Scientist: The target is excinuclease ABC subunit C from Candidatus Giovannonibacteria: MYFVYVLQSQKDGIIHIGSTGNVEKRLLAHNAGKVSYTKHKKPWQLIYREEVRDKHRAFSLERFYKTPQGQSILKKKIESKSQA

The starting antibody Fv, numbered sequentially along each chain, is: VH: EVQLQQSGPELVQPGASVKISCKTSGYTFPSRGVHWVKQSHGKSLEWIGGISPLNGSASYKQSFKDKATLTVDKSSSTAYMELNSLTSEDSAVYYCATGLLAYWGQGTLVTVSA VL: DILLTQSPAILSVSPGERVSFSCRASQSIMDFLHWFQQRINGSPRLLIEAATSSLSGIPSRFSGSGSGTDFTLTINSVESEDIADYYCQQDVGQPETFGSGTKLEIK

Backbone model:
């Protein structure tokens, strides 16, 4: 079981999209400054996560969410979760 | 041996509410989302929404946001869906599912008397 | 919403024949297309996930193909126990959606 997750920088509000088998552990790594491409924008808040069946599907969905079409869908998904 | 056991059939009056239970076993309940699906007689399947047992966060199809409420009870490994203000259009079989829809409950028939 | 269009609505075939079910998405869903079987009075049963991956215990006569917007479920040699409704479903969009289904009948 894998996940696609979305972080929002508490420093400047930018979004990071990633995938992992363990969201809690990965978030801790980002916030500990152990990920070079996100360390300068810590701290990060987890704002969305989504279950996918495996790593390959998680990477495919992550790449999709970085496209204009995928970002539109992802925005709708994030807003749907926040309303619950 | 993942199993989802739903509560039994409901016959109710218009305007009433019902709460359907979905008791899960054979996996670690908080790790998987639970989805709810409506099937009206002779019609296709319609996704209602899903809920994460970890934090109780739910998402809904827009048409169900004012109709359905999804909740979980981690201590009993049970997911619930409450349907309010019932009309004849709500008469259907309702399913719960988990494991990215790999495992399904047996369905709960809700009949709203006209 | 991402619309899934299944065709035809009814397939009527003889035992042993090859049959194909079509599902088209209104926009690309990559391979996030899943196929379900539902026998009369039964719950949906997931047959194929991610367009092509058969679940454990699914007979080898079932296979899935396609990606993007056009998807096909195939039964190589239909058996009487395959009488059911077949649905495609996508879970990349919000909401998740199902197709309207194809009914398989055996002559």
């Amino acid at each position: 079981m894998y996940f696609v997750y979305v972080l929002q920088s508490q420093k400047d509000g930018i979004i990071h999209i990633g995938s992992t088998g363990n969201v809690e552990k990965r978030l801790l790594a980002h916030n500990a400054g152990k990920v070079s491409y996100t360390k300068h924008k810590k701290p990060w808040q987890l704002i969305y996560r989504e279950e996918v069946r495996d790593k390959h599907r998680a990477f495919s969905l992550e790449r999709f969410y970085k496209t204009p079409q995928g970002q539109s869908i992802l925005k709708k998904k994030i807003e749907s979760k926040s309303q619950a | 041996e993942v199993q989802l056991q739903q509560s039994g059939p409901e016959l109710v009056q218009p305007g009433a509410s019902v709460k359907i239970s979905c008791k899960t076993s054979g996996y670690t309940f908080p790790s998987r989302g639970v989805h709810w699906v409506k099937q009206s007689h002779g019609k296709s399947l319609e996704w209602i929404g899903g809920i994460s047992p970890l934090n109780g966060s739910a998402s809904y199809k827009q048409s169900f946001k004012d109709k359905a409420t999804l909740t979980v009870d981690k201590s009993s490994s049970t997911a619930y869906m409450e349907l309010n203000s019932l009309t004849s259009e709500d008469s259907a079989v309702y399913y719960c599912a988990t494991g990215l829809l790999a495992y399904w409950g047996q369905g709960t028939l809700v009949t709203v008397s006209a | 919403d991402i619309l899934l269009t299944q065709s035809p609505a009814i397939l009527s075939v003889s035992p042993g024949e090859r049959v194909s079910f079509s599902c088209r998405a209104s926009q690309s869903i990559m391979d996030f297309l899943h196929w379900f079987q539902q026998r009369i009075n039964g719950s949906p049963r997931l047959l194929i996930e991610a367009a092509t991956s058969s679940l454990s215990g699914i007979p080898s006569r079932f296979s899935g193909s396609g990606s993007g917007t056009d998807f096909t479920l195939t039964i190589n040699s239909v058996e009487s126990e395959d009488i059911a409704d077949y649905y495609c479903q996508q879970d990349v969009g919000q909401p998740e959606t199902f197709g309207s289904g194809t009914k398989l009948e055996i002559k």

Colleague: All structures and binding effects here are inferred by computation, not observed.

Scientist: Light G93 grazes target I73 and K77. What does G93->S do?

Colleague: It is predicted to destabilize the complex. The mutant has no reliable pose, though there may be little room for a side chain here.

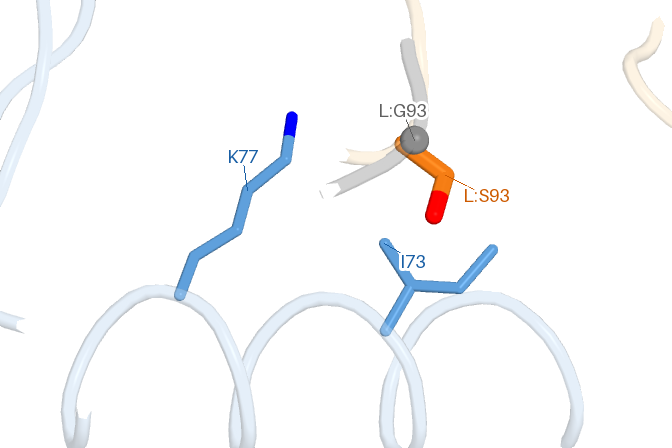
Light G93->S near target I73 and K77, with the old residue gray, the new one orange and the target's residues blue. In every panel, a dashed line is a polar contact in that particular model; the text counts only contacts that most of the models share.

Scientist: What about light D91->E, where the aspartate lightly touches target E50 and K77?

Colleague: That is predicted to be harmful. The glutamate's backbone hydrogen-bonds to target K77, so the contacts don't explain the loss.

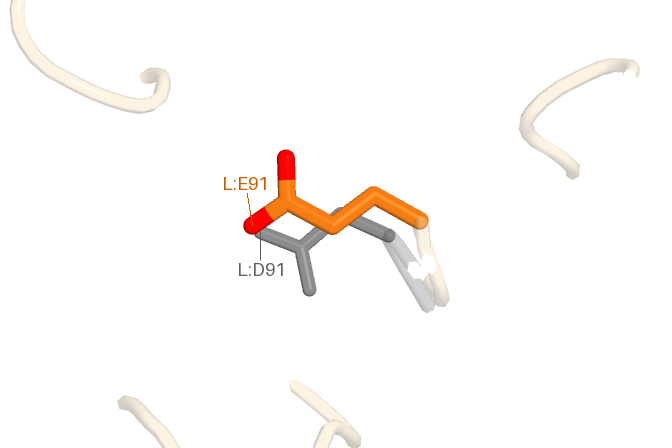
Light D91->E, with no target residue close enough to draw.

Scientist: Light Q27 brushes target Q69 and I73. How does Q27->R fare?

Colleague: It is less likely to bind, by the model. Its placement is uncertain, but added positive charge may suit this lysine- and arginine-rich site poorly.

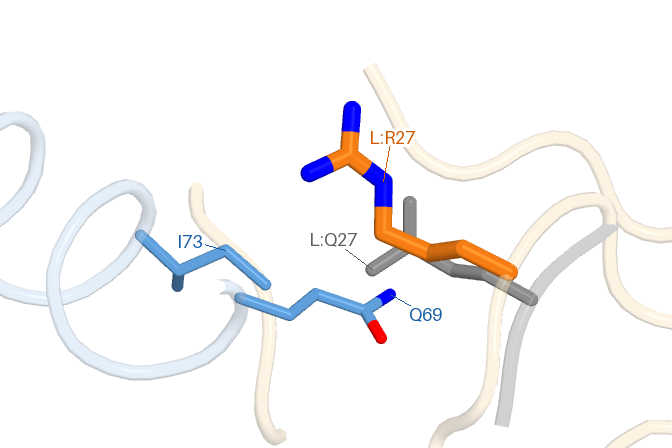
Light Q27->R with target Q69 and I73.

Scientist: And light G93->N, at the glycine beside target I73 and K77?

Colleague: Strong destabilization is predicted, with no dependable pose. Asparagine may crowd the target's helix, or the loop may need glycine's backbone flexibility.

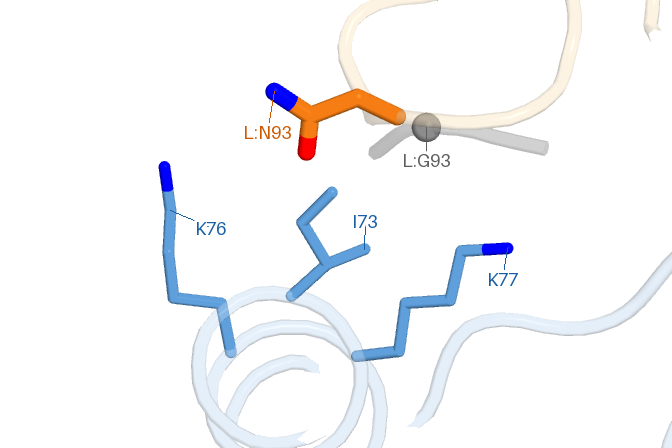
Light G93->N with target I73, K76 and K77.

Scientist: Light F32 rests against target R57 and L61. What happens with F32->V?

Colleague: The model makes it much less likely to bind. The new contacts are unresolved, but a short, branched valine probably cannot cover the surface the ring does.

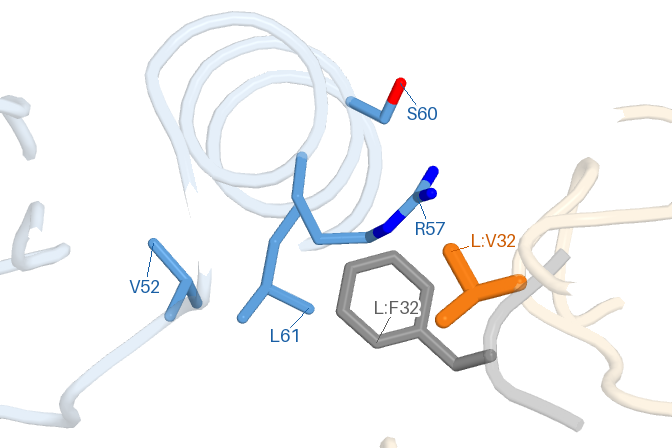
Light F32->V with target V52, R57, S60 and L61.

Scientist: Light D31 forms a salt bridge with target R57. What about D31->A?

Colleague: It is predicted to be very harmful, and no clear pose emerges. Alanine cannot pair with arginine's charge, which suggests the bridge matters.

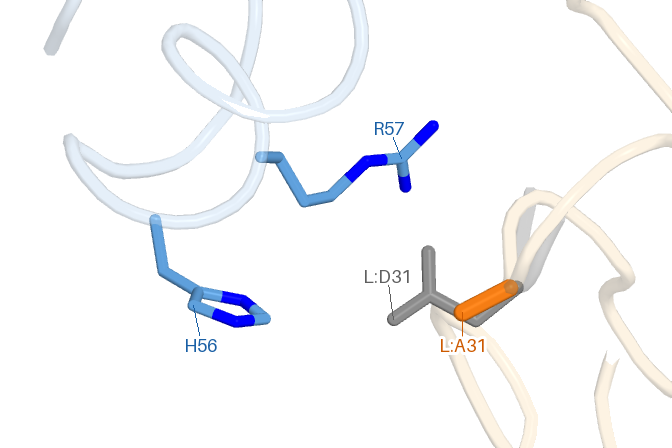
Light D31->A with target H56 and R57.

Scientist: Light Q94 lies against target K76, K77 and S80, hydrogen-bonding to S80 and, through its backbone, to K76. What does Q94->L do?

Colleague: It is predicted to be harmless but no improvement, so glutamine stays. Leucine keeps only the packing against target K77, and light F32 loses its packing against target R57. Hydrophobic contact may offset the missing hydrogen bonds.

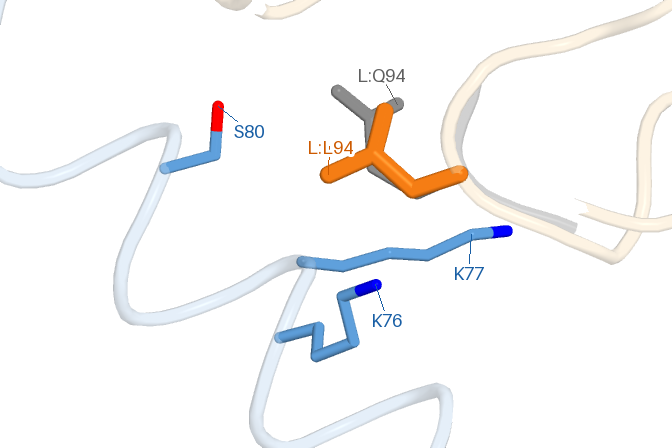
Light Q94->L with target K76, K77 and S80.

Scientist: How about light G93->K, where the glycine skims target I73 and K77?

Colleague: By the model, binding is far less likely. No trustworthy pose results, but a long, positive side chain could both crowd the site and repel the target's lysines.

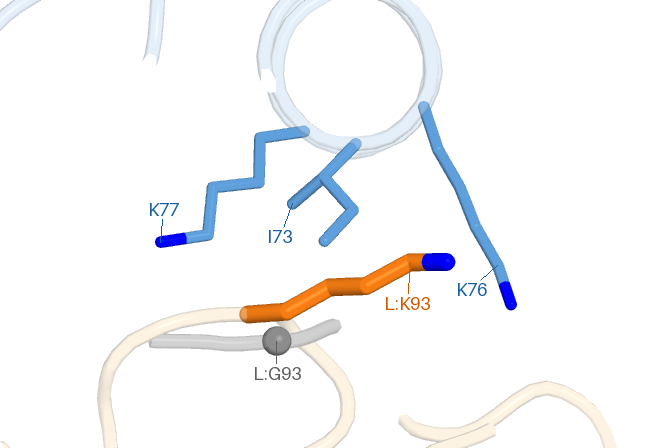
Light G93->K laid onto the parent's pose, with target I73, K76 and K77.

Scientist: Light D91 has only glancing contact with target E50 and K77. And D91->Y?

Colleague: The replacement is predicted to destabilize the complex, leaving the pose uncertain. Glutamate and tyrosine are both larger than aspartate, so size may be the constraint.

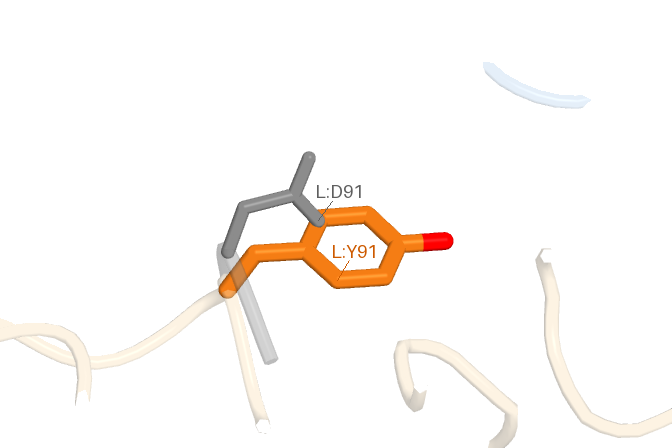
Light D91->Y, with no target residue near enough to show.

Scientist: What of light F32->L, at the ring lying on target R57 and L61?

Colleague: The prediction is that it is harmful. I can't place its contacts, but leucine may be only a partial substitute for a broad, flat ring.

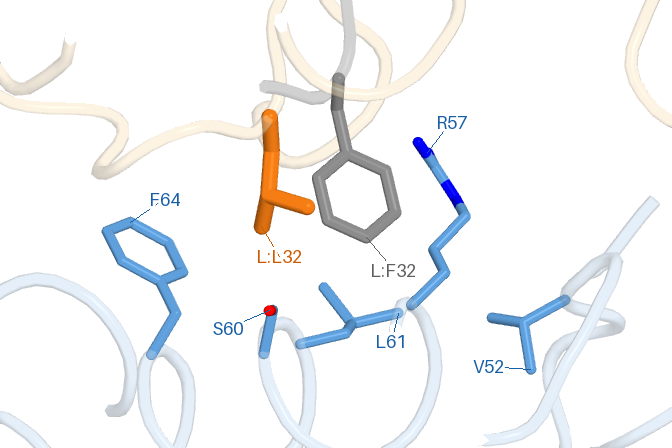
Light F32->L with target V52, R57, S60, L61 and F64.

Scientist: Heavy S52 has no consistent contact with the target. What does S52->Q do?

Colleague: It is predicted to stabilize the complex, and this mutant becomes the parent sequence. Glutamine packs against target R49 and hydrogen-bonds to its backbone, probably because it can reach a strand that serine cannot.

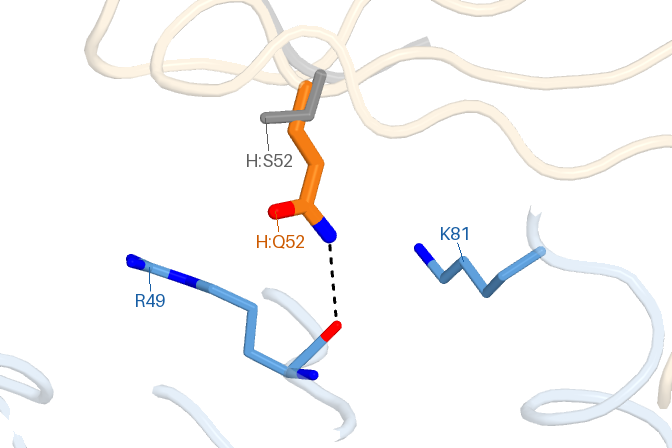
Heavy S52->Q with target R49 and K81.

Scientist: The backbone of heavy G33 hydrogen-bonds to target E51. How does G33->T fare?

Colleague: It is more likely to bind, by the model, and joins heavy Q52 in the parent sequence. Threonine only grazes target E51 in this mutant, so the contacts don't account for the gain. It might stiffen the loop.

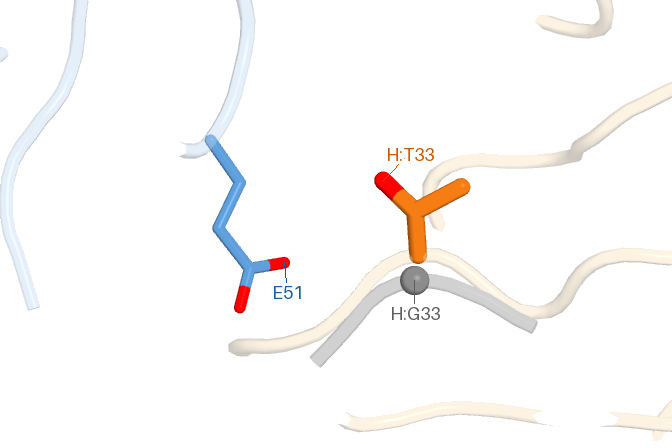
Heavy G33->T with target E51.

Scientist: Heavy A102 just brushes target R53. What about A102->L?

Colleague: That is predicted to be helpful and is carried forward too. Leucine still only brushes R53, while light F32 gains packing against target S60. Heavy Y60 loses a backbone hydrogen bond with target S80, heavy K65 loses packing there, and light E49 stops packing against target R53. These shifts offer no clear reason for the benefit.

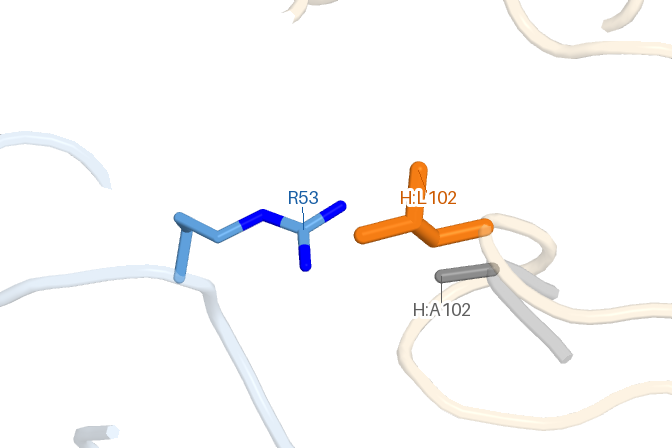
Heavy A102->L with target R53.

Scientist: And heavy S57->Q, where the serine lightly touches target K81?

Colleague: Predicted stability is about the same, so the parent sequence keeps serine. Glutamine skims target K81, S82 and A84, probably too loosely to matter.

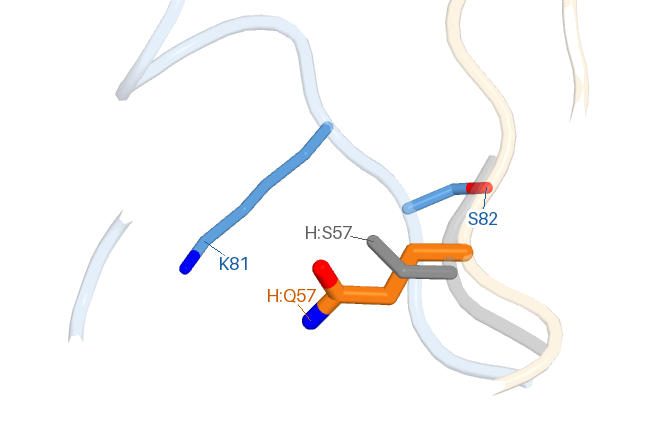
Heavy S57->Q with target K81 and S82.

Scientist: Light S28 hydrogen-bonds through its backbone to target Q69. What does S28->Q do?

Colleague: It is predicted to be neutral and isn't kept. The bond gives way to faint contact with target F64 and Q69, suggesting that it contributes little.

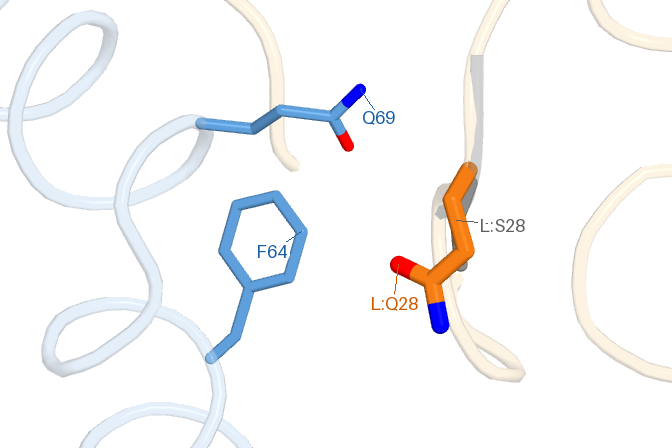
Light S28->Q with target F64 and Q69.

Scientist: Heavy L100 nestles against target E51, V52 and R53. How about L100->Y?

Colleague: The complex is predicted to be greatly destabilized. Tyrosine packs against target V52 and R53 and hydrogen-bonds to the R53 backbone, while light F32 gains contact with target F64. But heavy R32, though no longer near the like charge of target R53, loses its packing against target M1 and its salt bridge with target E51. The bulkier ring may displace that arginine.

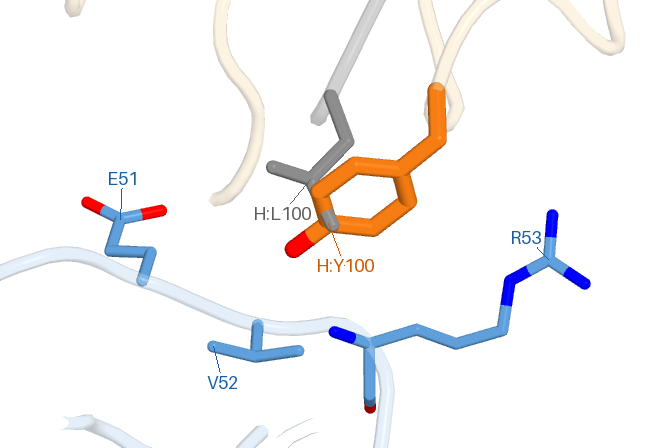
Heavy L100->Y with target E51, V52 and R53.

Scientist: Light M30 leans on target F64. What happens with M30->T?

Colleague: The mutant is about as likely to bind, by the model, and methionine stays. Threonine also packs against F64, so a smaller side chain seems sufficient.

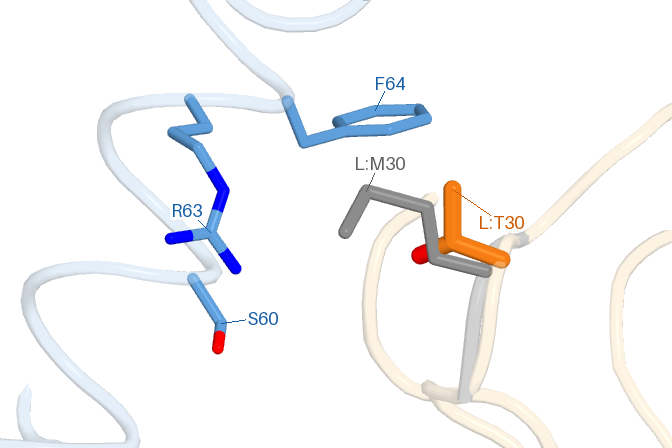
Light M30->T with target S60, R63 and F64.

Scientist: In the parent sequence, light F32 covers target R57, S60 and L61. What does F32->A do?

Colleague: It is predicted to be very harmful. Alanine scarcely reaches target R57, although light E49 regains packing against target R53. As with valine and leucine, losing the ring's broad surface is the likely cost.

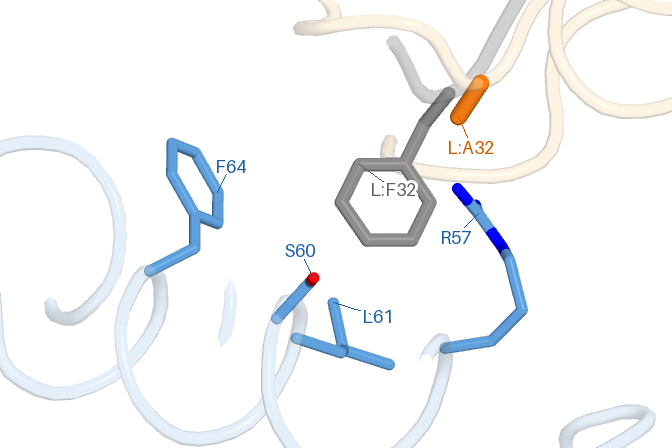
Light F32->A with target R57, S60, L61 and F64.

Scientist: Which design comes out best overall?

Colleague: The one carrying heavy G33->T/S52->Q/A102->L. By the model it is far more likely to bind than the start, and its interface is confidently predicted. Its sequence is: VH: EVQLQQSGPELVQPGASVKISCKTSGYTFPSRTVHWVKQSHGKSLEWIGGIQPLNGSASYKQSFKDKATLTVDKSSSTAYMELNSLTSEDSAVYYCATGLLLYWGQGTLVTVSA VL: DILLTQSPAILSVSPGERVSFSCRASQSIMDFLHWFQQRINGSPRLLIEAATSSLSGIPSRFSGSGSGTDFTLTINSVESEDIADYYCQQDVGQPETFGSGTKLEIK

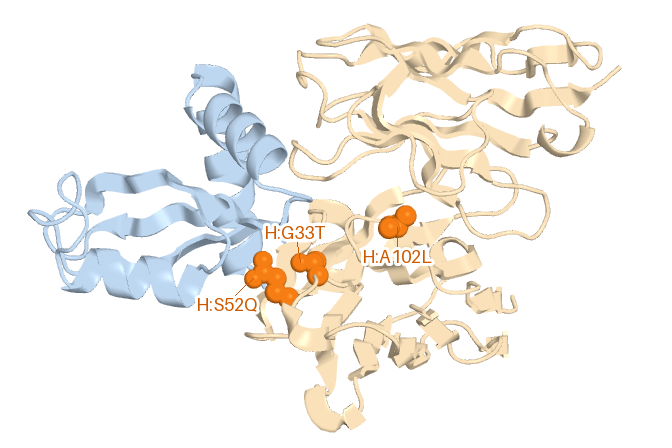
The whole final complex, with the target pale blue, the binder pale orange and the side chains that differ from the start as orange spheres.

Scientist: So what does this target want from a binder?

Colleague: On the light chain, the predictions favor an aromatic ring at 32 against target R57, S60 and L61, and an acidic side chain at 31 to pair with R57. Beside the target helix bearing K77, they favor aspartate at light 91 and glycine at light 93.

On the heavy chain, they favor glutamine at 52 to reach the backbone of target R49, and leucine at 100 against target E51, V52 and R53, with heavy R32 bridging to E51. Heavy T33 and L102 are also preferred, for less clear reasons. In the final design T33 shows the backbone hydrogen bond to target E51 that glycine also makes.

Light 28, 30 and 94 and heavy 57 tolerate the replacements tried. The predictions argue against shrinking light F32, removing the charge of light D31, enlarging light D91 or G93, and placing arginine at light 27 or tyrosine at heavy 100.